# Fitting an antibody to the RCK domain of transporter RB4869

The chemical problem at this site was that charged and greasy groups shared one surface. On the RCK C-terminal domain of RB4869, an uncharacterized transporter from Rhodopirellula baltica, the strands displayed arginines alongside valine, methionine and tryptophan. A binder had to cover the hydrophobic side chains without leaving buried charges unpaired.

Target sequence: GQSSAEIAESNSIGRRVVRIANPVVSGKRPSDIVAFADSPCQMSRVQREGRWRPTPPDYQFEIGDDVMLVGGASEIRRVSETLGE

Starting antibody Fv: VH: QVQLQQSGTELKKPGASVKISCKATGYTFKDDIMEWIKQRPGHGLEWIGEILLGRGLTNYNENFKGKATFTANTSSNTVYMQLSSLTSEDSAVYYCARGPFFTELGYWGQGTLVTVSA VL: DIVMTQSQKFMSTSVGDRVSVTCKASQNINGFLAWYQEKPGQSPKTLIYSASTRYSGVPDRFTGSASGTDFTLTITNVQSEDLAEYFCQQYLGDSSTFGGGTKLEIK

Structure prediction before any mutation:
């Protein structure tokens, strides 16, 4: 079973910057990607060409973008693997 | 337009607890982060922690673990912070705040003054 | 925890001047830094996020910049209404922290 510290960490908000590298997602919206659609992980920001911006509603993945993922640790890990971390 | 309305001034005695509310209007309150900040004269701003709304996930500044507890009622677009075992060091203005982008504090409540005195 | 240091607690300037408020992070924060303005009697207001992006409605005379872990808020053509305390905040990790603040006086 989990200790009190482990339970607290599993309830924590995680944040991770991920570089988009998987060509399978290129040109698609987050809603088009099954791993993203099934995950409560949110994408709060995107960086392209050195500038961080809020993720626009119509964002389409582009190889080389960085994105900030926000959510639980397991969701972040799963989505990161899909995006090509 | 997003607005955060906080509950009013609290006068408390040492050892008591207080629960501050923060009601959001102007958008649907789901899957966003609400943050809490403490301000005392001469101490600047202290980040207390955050809650990811709808999920119940929280992060607390280590200095406030055991002191502050966040809860939320998503149907009423309201978050709460409870401060326990109050001491004079808890006398401060407390802000709730959120950004349209999760982690920058773009919208601040008006602040809630808590005074703890014997 | 990531410590944010604003080494100057007070600064004094004149209308029309250029002034720079500095903030240093104790480790790399990937540009996840915001600047806030707190005028007397008012709640803080966001000026800059992501180190250099102006928040909606913020005048062009406020500019954020970064070099490594050193962050700067530059105010050009200072106006009397810029009398305020300025705070930086890092928001990279699981825990966010603020700098100690810099009070700007206008002569």
């Amino acid at each position: 079973g989990q200790s009190s510290a482990e339970i607290a960490e599993s309830n924590s908000i995680g944040r991770r910057v991920v570089r988009i590298a998987n060509p399978v997602v290129s040109g698609k919206r987050p809603s088009d990607i099954v791993a993203f659609a099934d995950s409560p992980c949110q994408m709060s920001r995107v960086q392209r060409e050195g500038r961080w911006r809020p993720t626009p509603p119509d964002y389409q993945f582009e190889i080389g973008d960085d994105v900030m993922l926000v959510g639980g640790a397991s969701e972040i890990r799963r989505v990161s693997e899909t995006l090509g971390e | 337009q997003v607005q955060l309305q906080q509950s009013g001034t609290e006068l408390k005695k040492p050892g008591a607890s207080v629960k501050i509310s923060c009601k959001a209007t102007g958008y649907t309150f789901k899957d966003d982060i609400m943050e809490w900040i403490k301000q005392r004269p001469g101490h600047g701003l202290e980040w207390i922690g955050e809650i990811l709304l709808g999920r119940g996930l929280t992060n607390y500044n280590e200095n406030f673990k055991g002191k502050a507890t966040f809860t939320a009622n998503t149907s009423s677009n309201t978050v709460y912070m409870q401060l326990s075992s109050l001491t004079s060091e808890d006398s401060a203005v407390y802000y709730c705040a959120r950004g349209p982008f999760f982690t920058e504090l773009g919208y601040w409540g008006q602040g809630t003054l808590v005074t703890v005195s014997a | 925890d990531i410590v944010m240091t604003q080494s100057q607690k007070f600064m004094s300037t004149s209308v029309g001047d250029r002034v720079s408020v500095t903030c240093k992070a104790s480790q790399n924060i990937n540009g996840f830094l915001a600047w806030y303005q707190e005028k007397p009697g008012q709640s803080p207001k966001t000026l800059i996020y992501s180190a250099s992006t102006r928040y909606s409605g913020v005048p062009d005379r406020f500019t954020g910049s970064a070099s490594g872990t050193d962050f700067t808020l530059t105010i050009t053509n200072v106006q009397s209404e810029d009398l305020a305390e300025y705070f930086c905040q890092q928001y990279l990790g699981d825990s966010s922290t603020f700098g100690g603040g810099t009070k700007l006086e206008i002569k």

Residues are numbered sequentially along each chain, not by an antibody scheme. All structures and binding outcomes here were computed, and experiments might show otherwise.

In the starting model, heavy CDR-H2 gathered around target Ile13, while heavy Glu50 and Arg55 paired with target Arg15 and Glu75, respectively. Heavy CDR-H3 lay across the strands near target Ser44 and Arg45, and light Phe32 rested on target Arg45, Trp52 and Met68. Each design was compared with the current lead, initially this antibody.

## The Ile13 loop and the Trp52 patch

According to the prediction, the heavy F101G + light F32I design bound worse than the starting antibody. Heavy Phe101, in CDR-H3, had covered target Pro54, and light Phe32, in CDR-L1, had covered the Trp52 patch. With both rings gone, the complex could not be placed reliably. Lost packing and a floppier glycine loop were plausible causes, but neither swap was tested alone.

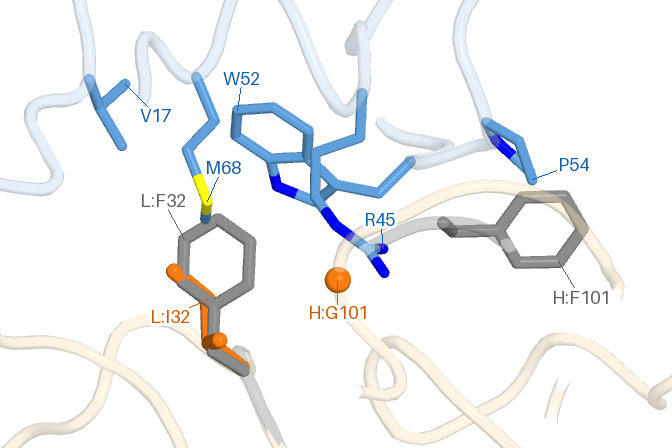
Light F32I and heavy F101G, with old side chains in gray, new ones in orange, and target residues including Arg45, Trp52 and Pro54 in blue. Here and below, any dashes link polar atoms that lie close in one sampled model; a bond that most other predictions lack is treated as absent in the text.

When heavy N59W + light S50R was applied, binding was expected to weaken greatly. Heavy Asn59 had packed against target Ile13 and hydrogen-bonded to its backbone, while light Ser50 had grazed target Arg45 and Trp52. No trustworthy arrangement emerged. The tryptophan may have crowded the loop, or the new arginine may have repelled target Arg45.

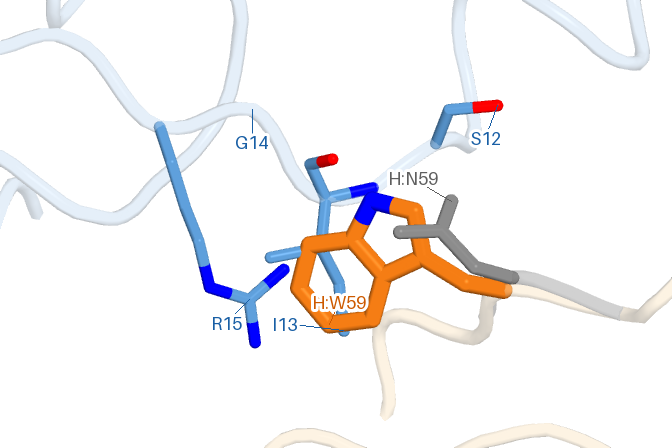
Heavy N59W, laid onto the earlier design's pose, beside target Ser12, Ile13, Gly14 and Arg15.

Heavy L52F lowered the predicted affinity. This CDR-H2 leucine had leaned on target Ile13, and with phenylalanine the binding mode became uncertain. Since both side chains are hydrophobic, size or shape was the likelier trouble.

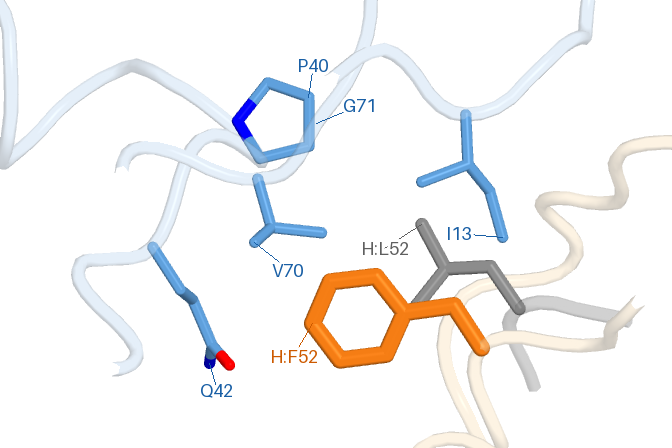
Heavy L52F near target Ile13, Pro40, Gln42 and Val70.

With heavy N59M + light F32L, the modelled interaction benefited, and this design became the current lead. Heavy Met59 gave up the backbone hydrogen bond but stayed against target Ile13, where a flexible, nonpolar chain could plausibly fit better than a rigid tryptophan. Light Leu32 kept target Trp52 and Met68 but let go of Arg45. Elsewhere, heavy Leu52 reached target Val70, and the heavy Phe101 backbone bonded to target Ser44. Either swap could have supplied the gain.

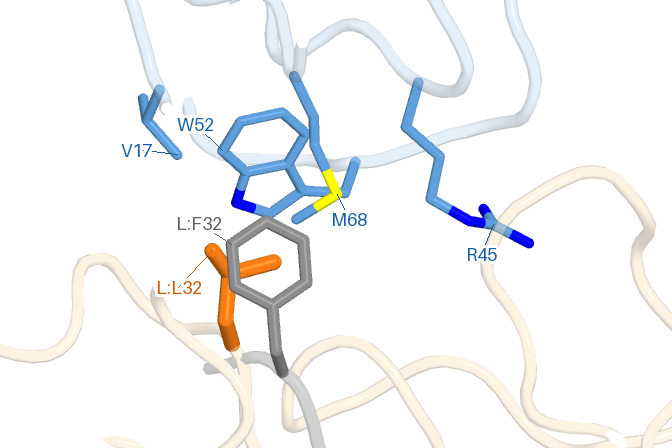
Light F32L with target Val17, Arg45, Trp52 and Met68.

The heavy L52T + light L32R design was predicted to bind far worse than the current lead. The heavy leucine had touched target Ile13 and Val70, the light one Trp52 and Met68, and no convincing complex formed without them. Threonine offered less nonpolar surface and arginine brought positive charge near target Arg45, so either could have done harm.

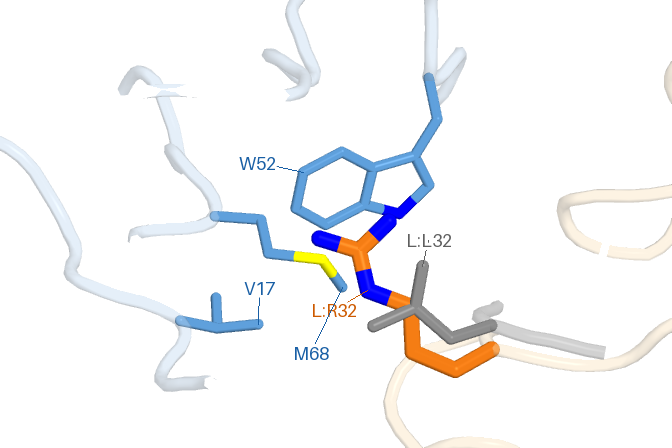
Light L32R, laid onto the earlier design's pose, with target Val17, Trp52 and Met68.

## Around target Arg45 and Ser44

With light G31Q + S50D, binding was expected to strengthen, and both swaps were carried forward. Light Gly31 had only brushed target Trp52, whereas glutamine reached the backbone of target Gly50 with a hydrogen bond. In CDR-L2, Asp50 kept the serine's contact with target Trp52 and added packing and a salt bridge to Arg45. That charge pairing was an attractive explanation, although the glutamine may have shared the credit.

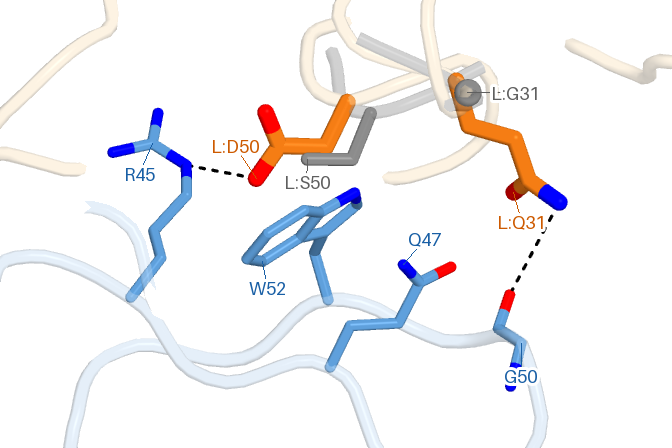
Light S50D and G31Q with target Arg45, Gln47, Gly50 and Trp52.

Heavy F101Q + light L32F raised the computed affinity and gave a new lead. Heavy Phe101 had been lying against target Arg15. Glutamine, whose amide can both donate and accept, hydrogen-bonded to target Arg15 and Ser44, packed against Ser44 and Val70, and preserved the backbone bond to Arg45.

The restored light Phe32 regained target Arg45, and light Gln31 moved its hydrogen bond from the backbone of target Gly50 to that of Trp52. The result also cautioned against assuming that light Leu32 had helped earlier.

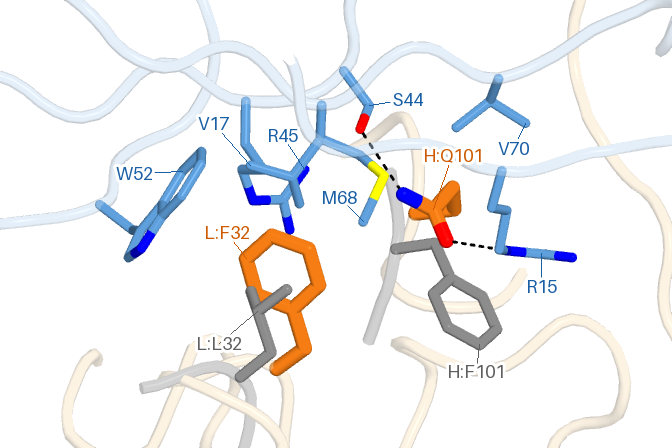
Heavy F101Q and light L32F among target Arg15, Ser44, Arg45, Trp52, Met68 and Val70.

The predicted interaction suffered with heavy I33Y + light Q31T. Heavy Ile33, in CDR-H1, had sat at the edge of contact with target Arg15 and Val70, and tyrosine found no consistent partner. Light Thr31 lost the glutamine's bond to the target Trp52 backbone and most of its packing there, perhaps because it was too short.

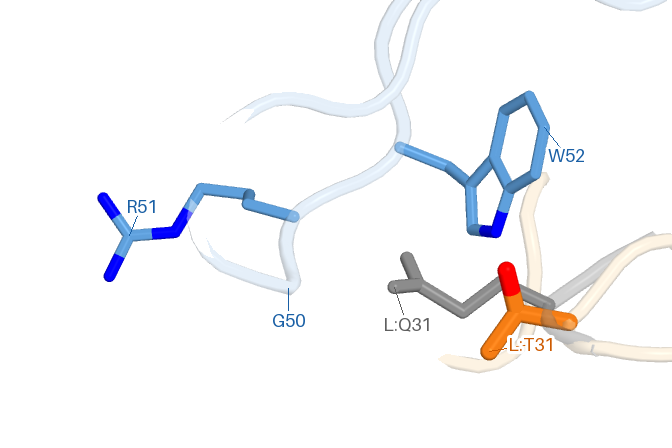
Light Q31T beside target Gly50, Arg51 and Trp52.

According to the prediction, light Y91L bound worse than the current lead. This CDR-L3 tyrosine had only skimmed target Arg15 and Arg45, and leucine still skimmed Arg15. However, heavy Gln101 lost its hydrogen bonds to target Arg15 and Ser44, suggesting that the ring had helped to hold the neighbouring heavy loop in position.

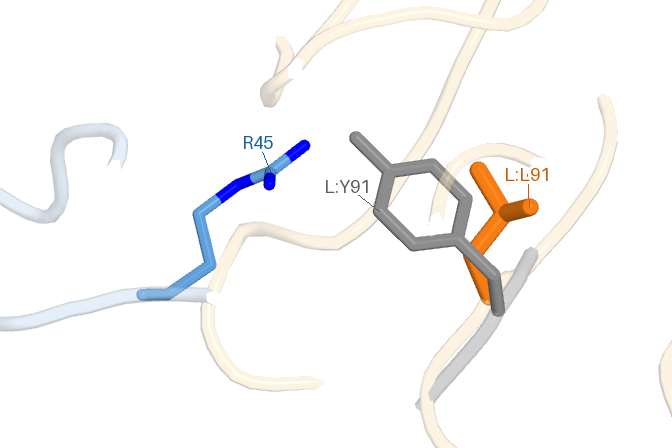
Light Y91L near target Arg45.

When light D50S + D94N was applied, binding was expected to weaken sharply. Light Ser50 gave up the salt bridge to target Arg45, and light Asn94 lost the aspartate's faint contact with target Gly14 and Arg15. Heavy Thr103 and light Tyr49 picked up contacts with target Arg45, but these apparently could not replace negative charge beside the arginines.

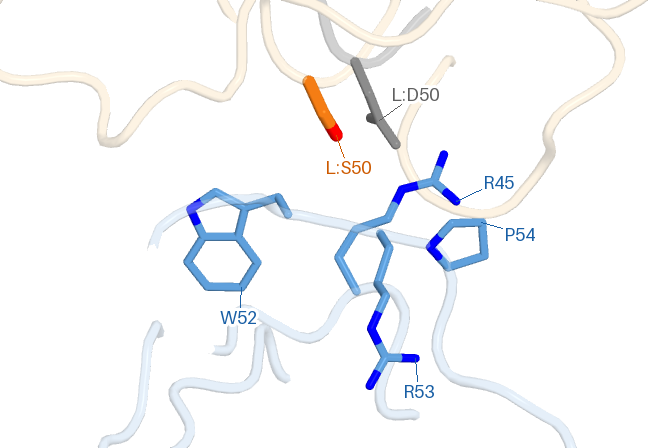
Light D50S with target Arg45, Trp52, Arg53 and Pro54.

Heavy P100E + Q101N lowered the modelled affinity. Heavy Pro100 had bonded through its backbone to target Arg45, while glutamate made no lasting contact. Heavy Asn101, a methylene shorter than glutamine, kept its backbone bond but lost the contacts with target Arg15, Ser44 and Val70. Shorter reach or a looser loop may have outweighed the salt bridge gained between heavy Glu104 and target Arg45.

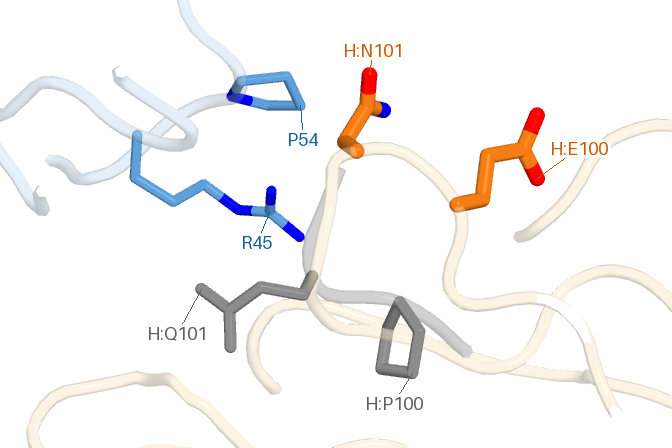
Heavy Q101N and P100E near target Arg45 and Pro54, with the old binder laid onto the new pose.

## The heavy chain against target Ile13 and Arg15

The computed interaction suffered badly with heavy E50D + I51F. Heavy Asp50 retained the salt bridge to target Arg15 but lost the glutamate's packing against Ile13, and heavy position 51 hardly touched the target with either side chain. Heavy Gln101 also lost its side-chain hydrogen bonds. Keeping the charge was not enough here, possibly because the shorter acid or its bulkier neighbour shifted the local geometry.

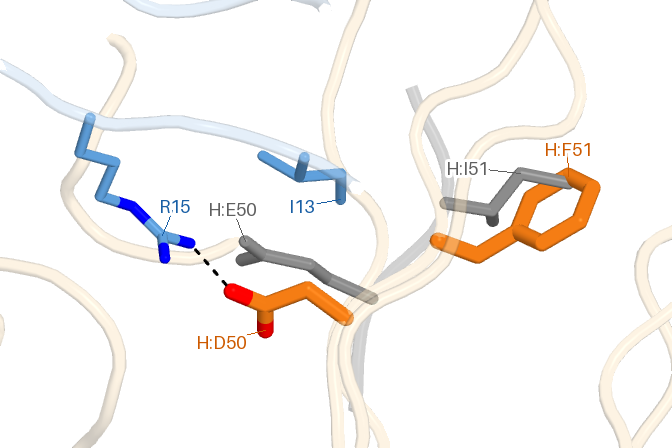
Heavy E50D and I51F beside target Ile13 and Arg15.

The heavy L52F + light F32W design was predicted to bind far worse than the current lead. It enlarged both the leucine on target Ile13 and the ring on target Arg45, Trp52 and Met68, and yielded no dependable structure. Heavy L52F had already hurt on its own in the starting antibody, so the tryptophan's share remained unclear.

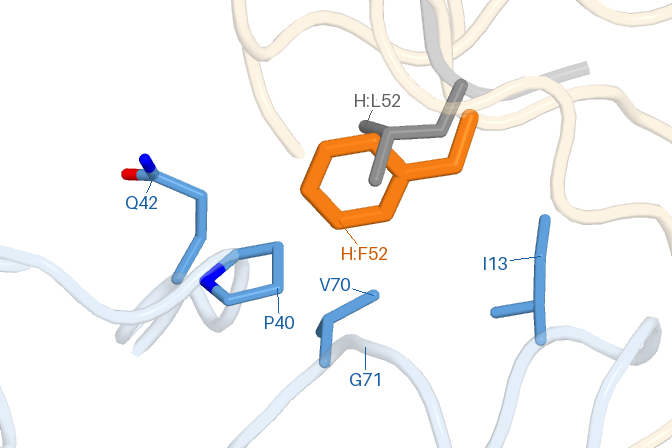
Heavy L52F with target Ile13, Pro40, Gln42, Val70 and Gly71.

With heavy I33T, binding was expected to weaken. Isoleucine's glancing contacts with target Arg15 and Val70 gave way to an equally faint one with Ile13, and hydrogen bonds elsewhere were both gained and lost. The contacts did not explain this result.

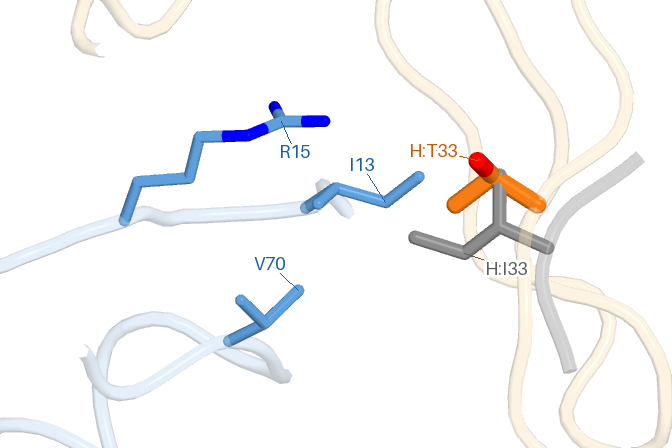
Heavy I33T near target Ile13, Arg15 and Val70.

Heavy L57E + light D50E cut the predicted affinity steeply and left the docking uncertain. Heavy Leu57 had rested on target Asn11, where a carboxylate may have been costly to strip of water. Light Glu50 kept the charge that had paired with target Arg45, but its extra length may have spoiled the fit.

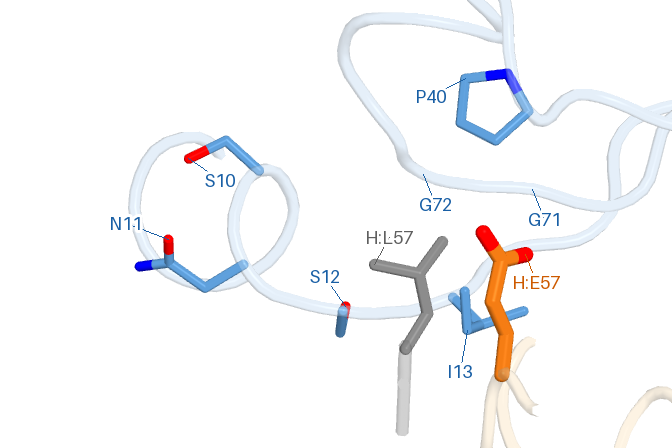
Heavy L57E near target Asn11, Ser12, Ile13 and Pro40.

## The light chain across the strands

The modelled interaction benefited from light L92F, which became the current lead. In CDR-L3, leucine had barely reached target Arg15, Val17 and Met68, whereas phenylalanine packed against Val17 and Met68. This swap stood alone, and its gain probably came from the larger ring covering that hydrophobic patch, despite a lost bond between the heavy Asp31 backbone and target Gln42.

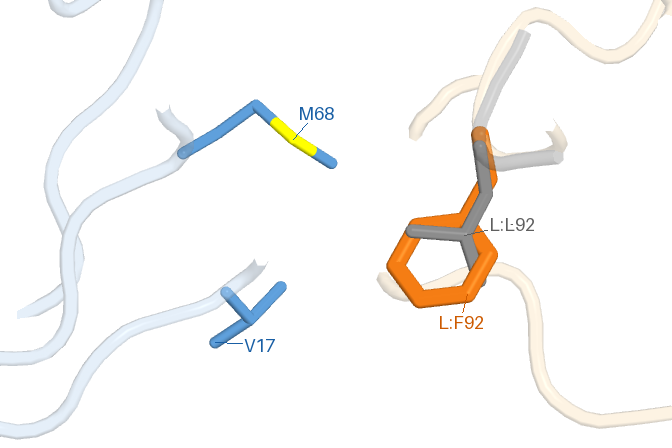
Light L92F with target Val17 and Met68.

According to the prediction, light Y49F + D50P bound far worse than the current lead. Light Tyr49, a framework residue, had grazed target Arg45 and Pro54, and light Asp50 had paired with Arg45. The antibody now sat differently, with light Phe49 on target Ile13, Arg15 and Val70, and light Pro50 on Ile13. Losing the salt bridge, or constraining the backbone with proline, may have undone the earlier orientation.

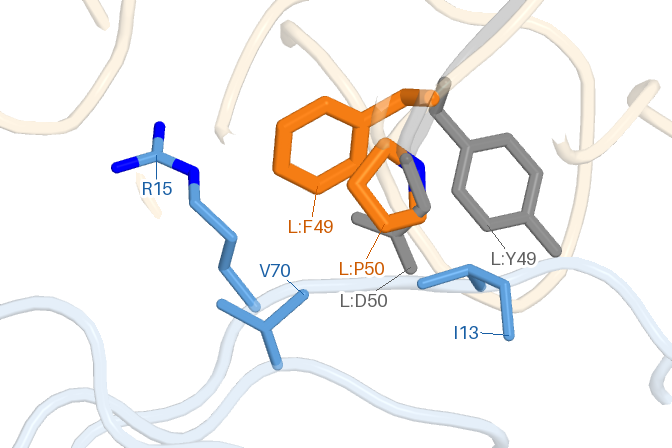
Light D50P and Y49F with target Ile13, Arg15 and Val70, the old binder laid onto the new pose.

## The whole interface

The best design carried heavy N59M + F101Q and light G31Q + S50D + L92F, with light Phe32 back as it began. It was predicted to bind far better than the starting antibody, although confidence in its modelled interface was only moderate.

Final sequence: VH: QVQLQQSGTELKKPGASVKISCKATGYTFKDDIMEWIKQRPGHGLEWIGEILLGRGLTMYNENFKGKATFTANTSSNTVYMQLSSLTSEDSAVYYCARGPQFTELGYWGQGTLVTVSA VL: DIVMTQSQKFMSTSVGDRVSVTCKASQNINQFLAWYQEKPGQSPKTLIYDASTRYSGVPDRFTGSASGTDFTLTITNVQSEDLAEYFCQQYFGDSSTFGGGTKLEIK

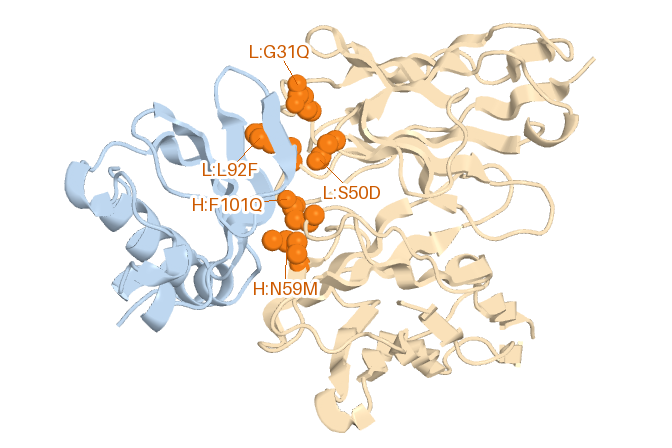
The final complex, with the target in pale blue, the binder in pale orange, and side chains that differ from the start as orange spheres.

The predictions favored well-placed polar partners for the target's arginines: light Asp50 for Arg45, heavy Glu50 for Arg15, and heavy Gln101 spanning Arg15 and Ser44. Around these they favored nonpolar cover, with heavy Leu52 and Met59 on target Ile13, light Phe32 on Trp52 and Met68, and light Phe92 on Val17 and Met68. Light Gln31 supplied a long polar reach to the target backbone. Heavy Arg55 and Phe102 also carried contacts but were never varied.

The predictions disfavored phenylalanine at heavy 52, and shrinking light Tyr91 or heavy Ile33, little as those touched the target. Less certainly, since the swaps came in pairs, they argued against shortening the glutamines or heavy Glu50, replacing light Asp50, putting arginine near target Arg45, and adding acids with no positive partner in reach.